The target is a SAM-dependent methyltransferase related to tRNA (uracil-5-)-methyltransferase, from Lactobacillales.

Target sequence, possibly a single domain of the protein: MDISGDEDLIDAYCGVGTIGFAFAKKVKSVRGMDIIPEAIEDAKANAKRMGLSNTHYEAGKAEEIIPKWYQEGYRADALVVDPPRTGLDEKLLKTILDYKPAKMVYVSCNVSTLARDLVELSKAYKVEYIQSVDMFPHTARTEAVVKLSKK

Starting nanobody, numbered sequentially along the chain: DVQLVESGGGLVQPGGSLRLSCAASGRTSSIKFSGWFRQAPGKAREFVVAITRGGLAVDAVSLEGRFTISRDNAKNTVYLQINSLRPEDTAVYYCASTFRSGIRLSQIQESMDYWGQGTLVTVSS

Predicted complex (target, then binder):
């Protein structure tokens, strides 16, 4: 992923924050959200434990929080999504296509829903990079990681 | 090392369909991506479609919908289904594969480690 260090990054479906933490030292800021409040409390605790000062977490639906953050002046240069096996929510897909962050990373645990979502995302994005994940993962349910850029 | 052998090429009528096969042998368990490329007479070789070991397919934007890749892991074989054939699909079709776990699509041809010898598809006018 091409990161300049000045990016504001949104980590959607952030869970306990693991993906966003990997980027936090390389970007200007990270904001994460997840509908599970307990996961968000863990993410906040993990960020504090790691000494990160450029993170912000909220519990809620991404399709509601992303517009809210945009209205507050926080506009993502990059969006990371790590959706459940059902893939991206339809409302979130619409939000992404409306707001069009310049870069997107899709972390997928289900190649079937990834393929479905890529059809919709291709209306505004092109696939730049694909990471094939080992069929014998030690910790991850991840099957593929796809990097996208706005057309 | 890996050897790739394509088959299934031939002469077809416009609007017809054709299925190409790519049989792999050797260190096939290490293959992370497999793909199809084609080279029309007088043209550079171009990317058609690729598939990950896990089954995610990505195709060239200009060919959307007519070219489908699939794989049979038990037979170490990758297939290319070509539908609604047009005269401009006339080309030598190549199977390729790589052990690389990640590829950049703009450089996908350069990322391939192994190539077959090709199979000719001719679409009559």
């Amino acid at each position: 992923m091409d990161i300049s260090g000045d990016e504001d990054l949104i980590d959607a479906y952030c869970g306990v924050g693991t993906i966003g933490f990997a980027f936090a030292k390389k970007v200007k800021s990270v904001r994460g959200m997840d509908i599970i409040p307990e996961a968000i409390e863990d993410a906040k605790a993990n960020a504090k434990r790691m000494g990160l000062s450029n993170t912000h977490y909220e519990a809620g639906k991404a399709e509601e929080i992303i517009p809210k953050w945009y209205q507050e002046g926080y506009r993502a240069d990059a969006l990371v999504v790590d959706p459940p096996r059902t893939g991206l929510d339809e409302k979130l897909l619409k939000t992404i296509l409306d707001y069009k962050p310049a870069k997107m990373v899709y972390v997928s645990c289900n190649v079937s829903t990834l393929a479905r979502d890529l059809v919709e995302l291709s209306k505004a994005y092109k696939v730049e990079y694909i990471q094939s994940v080992d069929m014998f993962p030690h910790t991850a349910r991840t099957e593929a990681v796809v990097k996208l850029s706005k057309k | 090392d890996v050897q790739l052998v394509e088959s299934g090429g031939g002469l077809v009528q416009p609007g017809g369909s054709l299925r190409l096969s790519c049989a792999a042998s050797g260190r096939t368990s290490s293959i992370k991506f497999s793909g199809w490329f084609r080279q029309a007479p007088g043209k550079a070789r171009e990317f058609v479609v690729a598939i990950t070991r896990g089954g995610l397919a990505v195709d060239a934007v200009s060919l959307e919908g007519r070219f489908t890749i699939s794989r049979d892991n038990a037979k170490n074989t990758v297939y290319l289904q070509i539908n609604s054939l047009r005269p401009e699909d006339t080309a030598v079709y190549y199977c390729a594969s790589t052990f690389r776990s990640g590829i950049r699509l703009s450089q996908i041809q350069e990322s391939m480690d192994y190539w077959g010898q090709g199979t000719l598809v001719t679409v009559s006018s």

All structures and effects described here are computational predictions, evaluated at the binding interface, and none has been measured.

The variant K32T/S101Y is computed to be unfavorable relative to the starting nanobody, which serves as the first parent. In CDR3, S101 hydrogen-bonds to target Q131 through both its side chain and its backbone, and pairs backbone to backbone with target S132. Tyrosine keeps only the S132 bond. In CDR1, position 32 just grazes S132 as either lysine or threonine. Binder R53 gains a salt bridge to target D134, and binder R104 no longer sits near the like charge of target K147, but these gains apparently do not make up for the lost Q131 bonds.

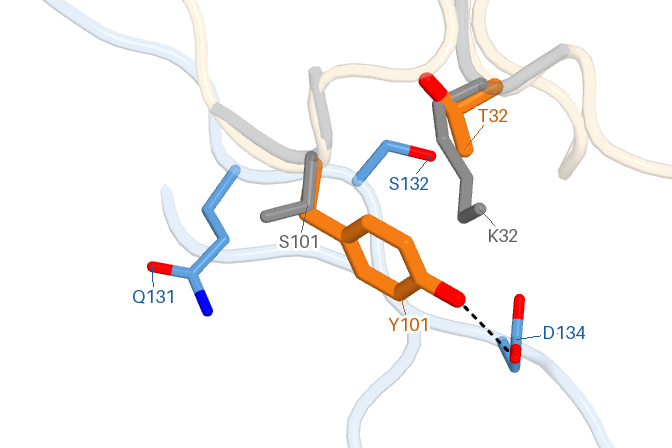
S101Y and K32T near target Q131, S132 and D134, with old side chains in gray, new ones in orange and target residues in blue. Dashes in these pictures mark polar contacts in a single prediction; the description keeps to bonds found in a majority of the models.

F33G/G54S is strongly disfavored by the calculation, which finds no reliable binding arrangement. In the parent, F33 of CDR1 rests on target I130 and S132, and G54 of CDR2 lightly touches target V111 and M135. Removing the ring probably takes away important hydrophobic contact, while serine puts a polar group beside nonpolar residues. Either could be responsible.

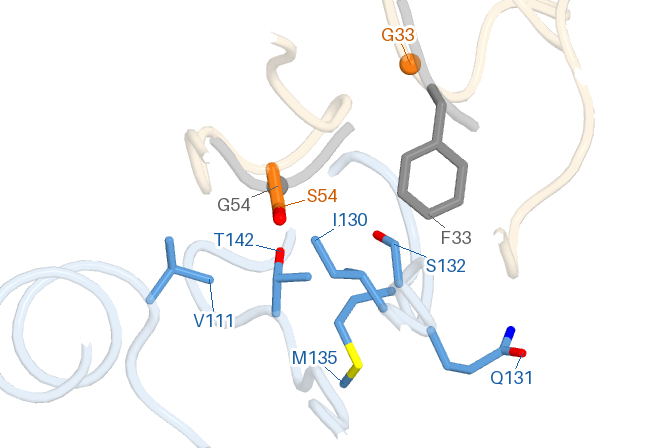
G54S and F33G, with target V111, I130, S132 and M135 among the residues drawn.

With S101D/R104V, the computed result is essentially unchanged, and the parent stays. Aspartate keeps the backbone bonds to target Q131 and S132 but loses serine's side-chain bond. Further along CDR3, valine removes the positive charge near target K147 and packs against target Y129. A small loss may be offsetting a small gain, or neither mutation may matter much.

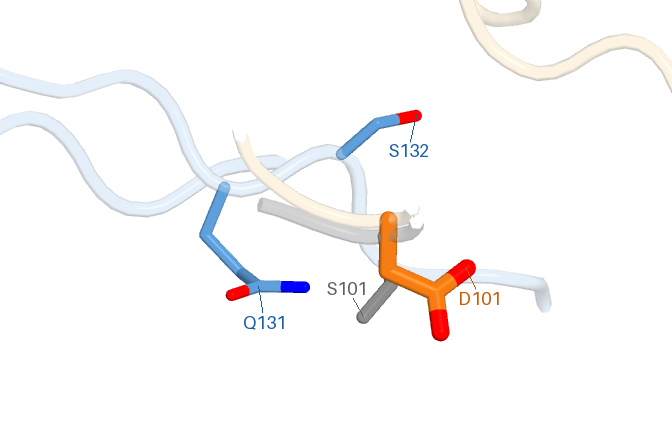
S101D beside target Q131 and S132.

R104Y/L105I is computed to be favorable. Tyrosine replaces a likely repulsion from target K147 with packing on target Y129, a natural partner for an aromatic ring. Isoleucine keeps leucine's contacts with target V127 and E128, including the backbone hydrogen bond to E128, and also reaches target I130. These residues belong to a target strand that CDR3 pairs with, and a β-branched side chain generally suits such an extended backbone. Both mutations plausibly contribute, and both are carried into the new parent.

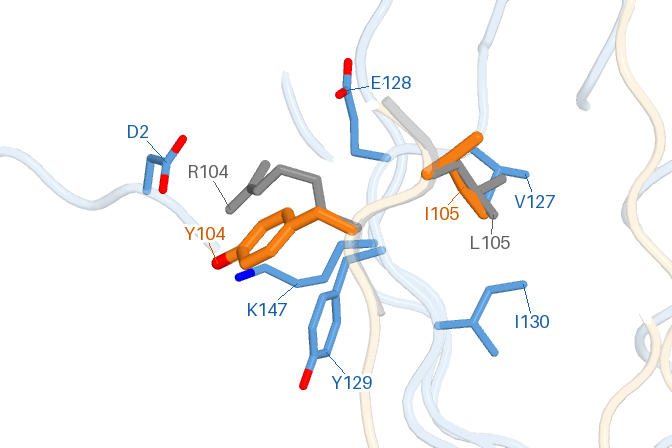
L105I and R104Y with target V127, E128, Y129, I130 and K147.

The calculation disfavors S101L/G102S. Leucine at 101, like tyrosine before it, keeps the backbone pairing with target S132 and loses both kinds of bond to target Q131. Binder G102 has only glancing contact with the strand, whereas serine hydrogen-bonds to target Y129 and packs on Y129 and Q131. Binder K32 also gains a salt bridge to target D134. Added polar contacts therefore do not guarantee a gain, and the bulkier residue at 101 may again be the cost.

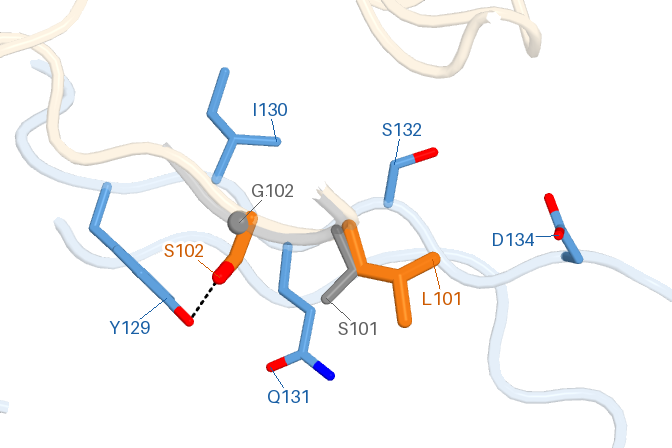
S101L and G102S beside target Y129, Q131, S132 and D134.

S101G/Y104F makes no appreciable difference in the calculation and is not adopted. Glycine retains the backbone bonds to target Q131 and S132, and phenylalanine lies against target Y129 as tyrosine does. Each mutation removes a hydroxyl, so the simplest reading is that neither hydroxyl is essential. The backbone seems to do the work at binder position 101, and the ring at 104.

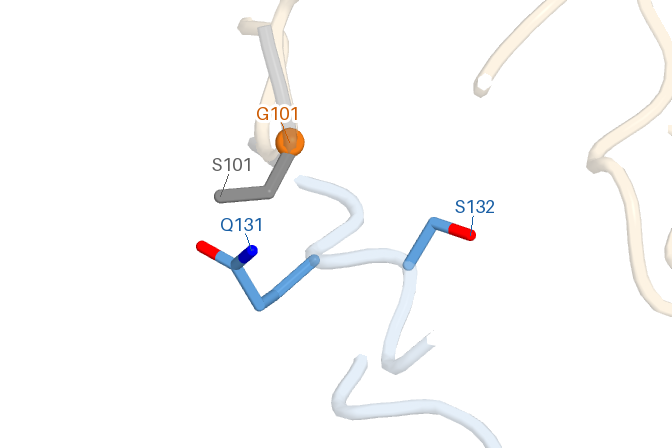
S101G next to target Q131 and S132.

F33L/I105V is computed to be unfavorable. Both mutations shorten a side chain that reaches target I130. Leucine at 33 only brushes it and gives up the packing on target S132, while valine at 105 holds on to target V127 and E128 but falls short of I130. CDR2 shifts as well: binder T52 loses S132 and L56 loses target V111, although V58 picks up V127. The pattern suggests that these nonpolar residues need enough reach to close around I130.

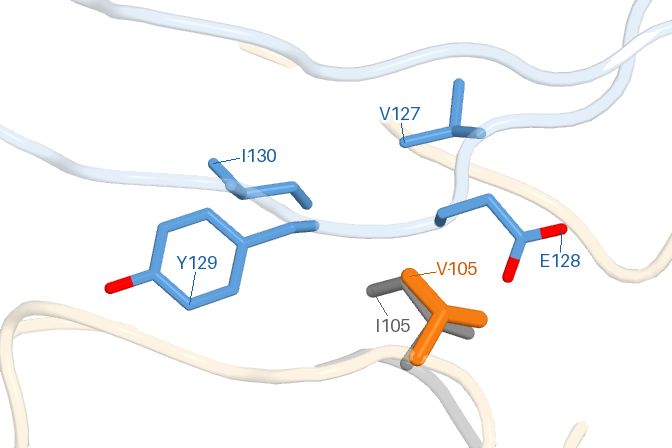
I105V alongside target V127, E128, Y129 and I130.

The variant K32S/Y104P is disfavored by the calculation. In this parent, binder K32 packs on target D134, and the much shorter serine manages only a faint contact with target S132. Proline at 104 still packs on target Y129, but it offers less surface than an aromatic ring and constrains the backbone between two strand-pairing residues, binder I103 and I105. The loss could arise at either site.

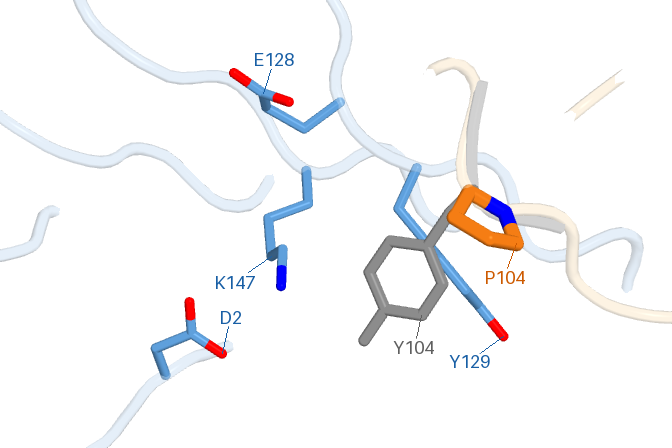
Y104P near target E128, Y129 and K147.

For I103Y/I105A, the computed effect is highly unfavorable, and no dependable complex emerges. The parent's I103 and I105 pair their backbones with target I130 and E128, respectively, and I105 adds side-chain packing. Alanine strips away most of that side chain, and tyrosine introduces a much larger group at 103. Changing both β-branched residues may undermine the strand pairing, though there are no new contacts to confirm this.

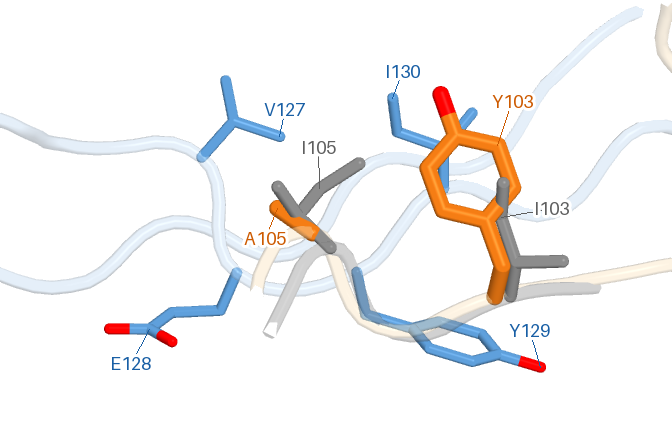
I105A and I103Y with the target strand from V127 to I130.

V58F/F99R is favored by the calculation. Position 58 in CDR2 packs on target I130 both before and after, and the larger phenylalanine may cover that hydrophobic side chain more fully. Position 99 in CDR3 has no persistent contact with the target as either phenylalanine or arginine, so any effect there is presumably indirect. The contacts do not settle where the gain comes from. Both mutations pass into the parent.

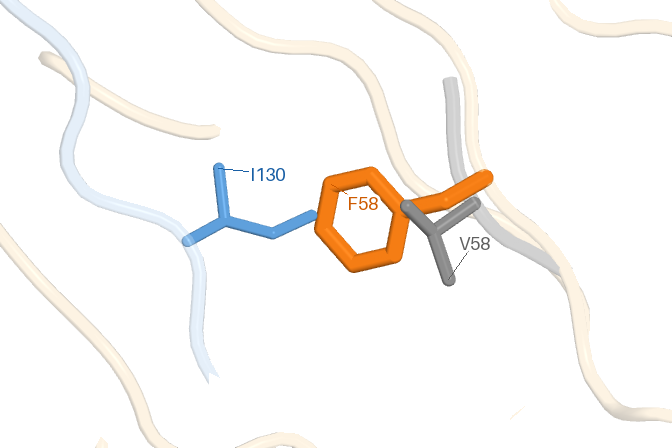
V58F next to target I130.

G54W/I105H is computed to be severely unfavorable, leaving the nanobody without a trustworthy placement on the target. The parent's G54 lies just within reach of target V111, where tryptophan may be too large to fit. Histidine at 105 substitutes a polar ring for the aliphatic group that packs on target V127, E128 and I130. Crowding and polarity are both plausible explanations.

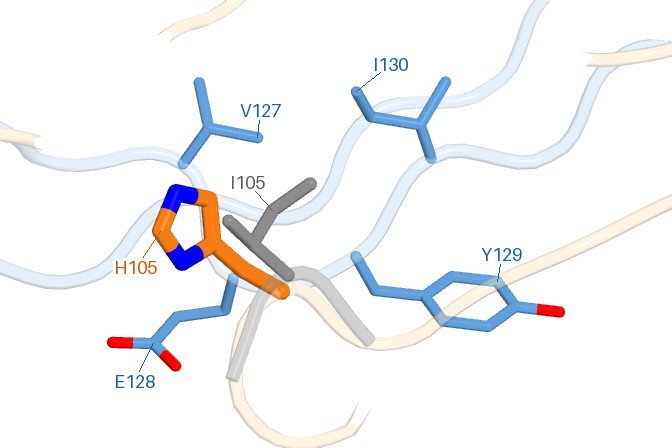
I105H with target V127, E128, Y129 and I130.

The calculation also strongly disfavors G102W/I105F, and cannot settle on a bound structure. Binder G102 skims target Y129, I130 and Q131, so a tryptophan there could obstruct the close approach of CDR3 to the strand. Phenylalanine keeps position 105 hydrophobic but is larger and flatter than isoleucine. With a ring added at both positions, neither can be blamed alone.

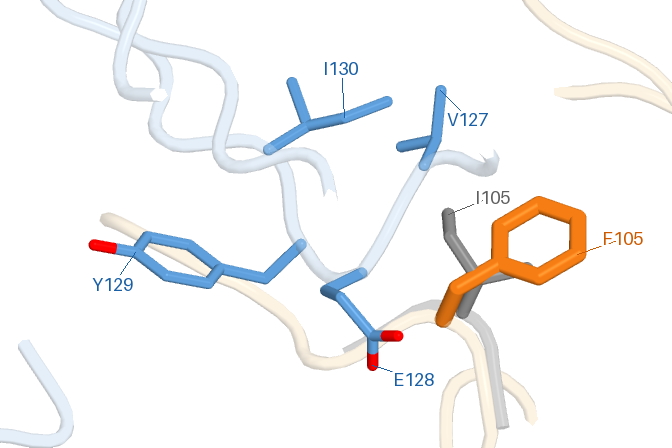
I105F beside target residues V127 through I130.

L56I/I105L is computed to be very unfavorable, even though each mutation only exchanges one isomer for another. In this parent, L56 of CDR2 spans target V111, L114, A115 and L118 on a helix, as well as I130 on the strand. Isoleucine reaches only V111 and L114. Leucine at 105 retains target V127 and the backbone bond to E128, but loses packing on E128 and I130. The starting design tolerated leucine at 105, which points toward position 56 for much of the damage. Side-chain shape appears to matter here as well as hydrophobicity.

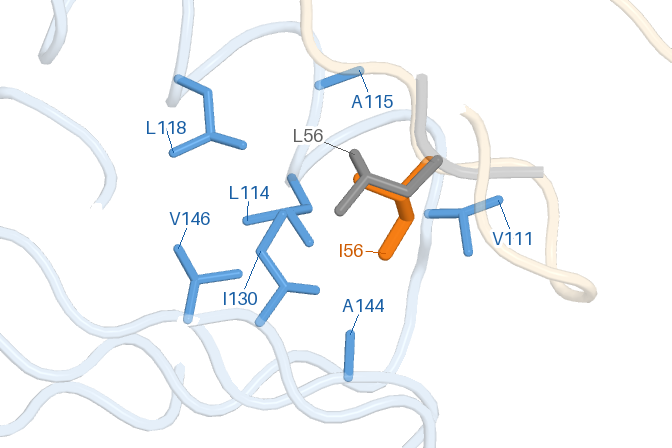
L56I among target V111, L114, A115, L118 and I130.

The variant F33L/F58L is heavily disfavored by the calculation. Leucine at 58 still packs on target I130 and adds V127, but leucine at 33 makes no lasting contact with the target. Binder T52 again loses target S132 and L56 loses V111, and binder I105 slips off I130. The T52 and L56 losses occur in both variants containing F33L, which suggests that the F33 ring helps position CDR2 as well as touching the target itself.

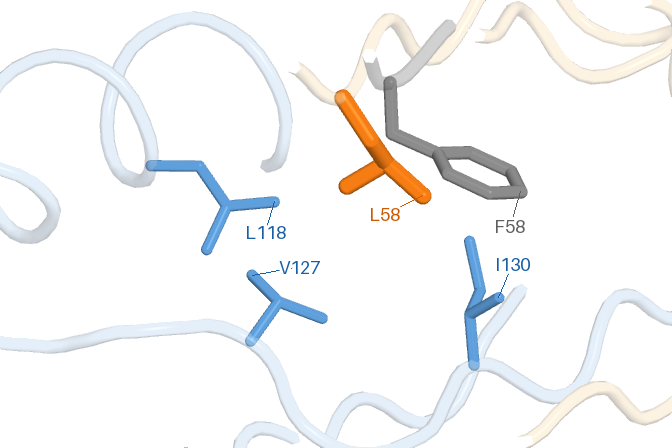
F58L near target L118, V127 and I130.

S101D/Y104A gives an unfavorable computed result. In this parent, binder S101 bonds only to the backbone of target S132, and aspartate keeps that bond while restoring the backbone bond to target Q131. Alanine at 104 gives up the packing on target Y129, leaving only light contact with it and E128. Since aspartate at 101 appeared in an earlier neutral variant, the missing ring is the likelier cause.

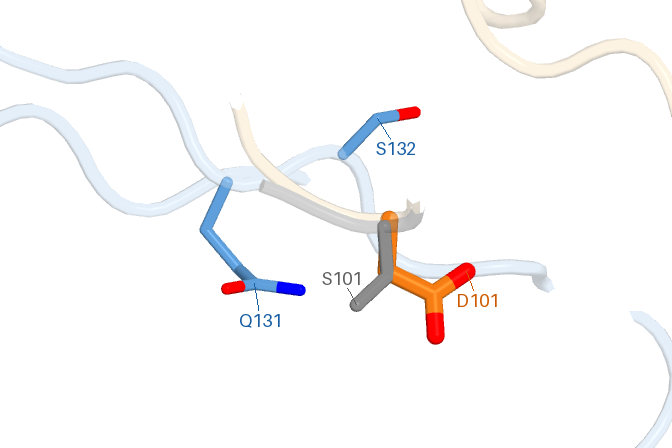
S101D shown with target Q131 and S132.

The calculation disfavors T52N/S101N by a wide margin. In CDR2, T52 packs on target S132, whereas asparagine merely grazes S132 and A144. Asparagine at 101 preserves the backbone pairing with S132. The visible loss is thus at 52, where a branched side chain with a methyl group may fit better than a polar amide, although so modest a change in contacts does not fully explain the size of the effect.

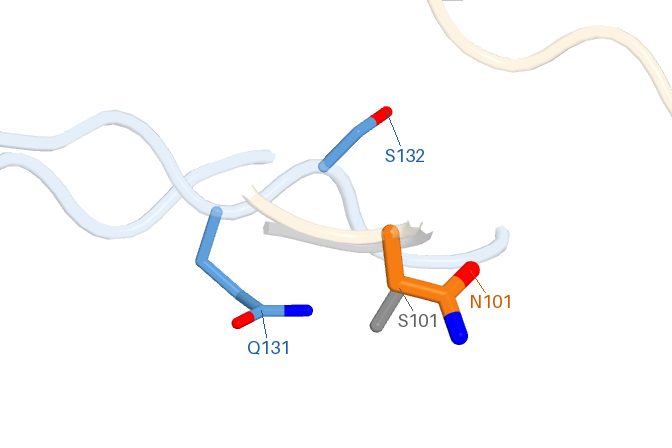
S101N adjacent to target Q131 and S132.

T52I/G54A is computed to be favorable. Isoleucine keeps threonine's β-branching and its packing on target S132, with nonpolar surface in place of the hydroxyl. Where binder G54 hardly reaches target V111, alanine packs on both V111 and E143. Binder K32 also gains a backbone hydrogen bond to S132. Small nonpolar additions seem to fill the available space in a way that the polar or bulky replacements tried so far do not. The two mutations join the parent together.

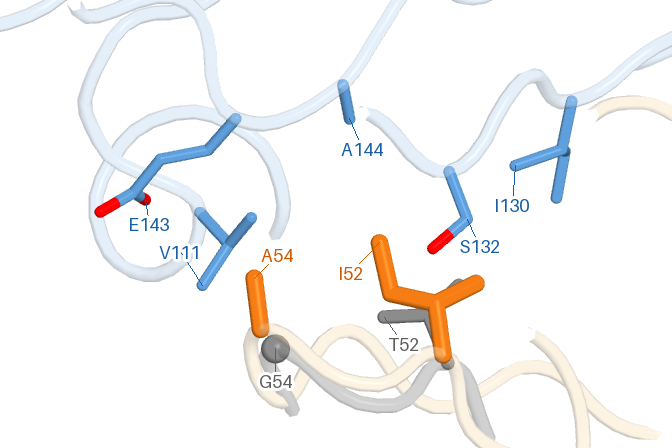
T52I and G54A with target V111, I130, S132, E143 and A144.

I52W/S101P is strongly disfavored by the calculation. Tryptophan touches more of the target than isoleucine, adding V111 and A144 to S132, but its neighbors suffer. Binder K32 loses its backbone bond to S132, F33 loses its packing there, and A54 loses target E143. The large ring probably displaces these residues. Proline at 101 keeps the backbone bond to S132, though its rigidity could also disturb the loop.

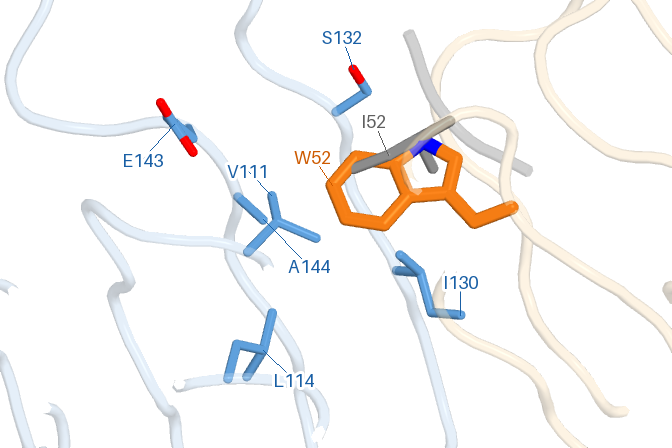
I52W amid target V111, S132, E143 and A144.

The best design overall carries T52I/G54A/V58F/F99R/R104Y/L105I. It is computed to be far more favorable than the starting nanobody, and its interface is predicted with confidence.

Final sequence: DVQLVESGGGLVQPGGSLRLSCAASGRTSSIKFSGWFRQAPGKAREFVVAIIRAGLAFDAVSLEGRFTISRDNAKNTVYLQINSLRPEDTAVYYCASTRRSGIYISQIQESMDYWGQGTLVTVSS

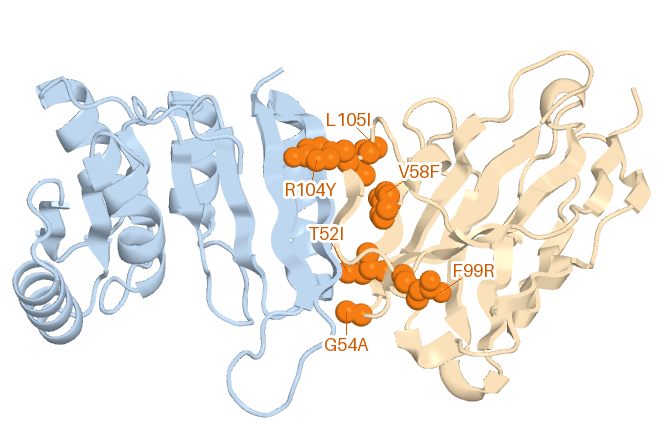
The complete final complex, with the target in pale blue, the nanobody in pale orange and side chains that differ from the start as orange spheres.

The predictions favor a binder that pairs with the target strand and packs hydrophobic side chains around target I130. Binder positions 101, 103 and 105 supply the backbone bonds to target S132, I130 and E128. The favored designs keep isoleucine at 103 and 105, and an aromatic ring at 104 against target Y129. Position 101 tolerates small residues such as serine or glycine, and 102 remains glycine.

Beside the strand, the predictions favor binder F33 and F58 on target I130, and leucine at 56 to bridge I130 and the helix from V111 to L118. Compact nonpolar residues suit the remaining space, with isoleucine at 52 against target S132 and alanine at 54 against V111 and E143. At the edge, binder K32 packs on target D134 and R53 forms a salt bridge with it, though gaining a salt bridge there does not rescue a variant.

The changes to avoid, by these predictions, are shrinking binder F33, reshaping L56 or I105, putting alanine or proline at 104, placing polar groups at 52 or 54, and adding bulk at 101, 102 or 103 or tryptophan at 52 or 54. Because every variant combines two mutations, these preferences for individual positions remain inferences.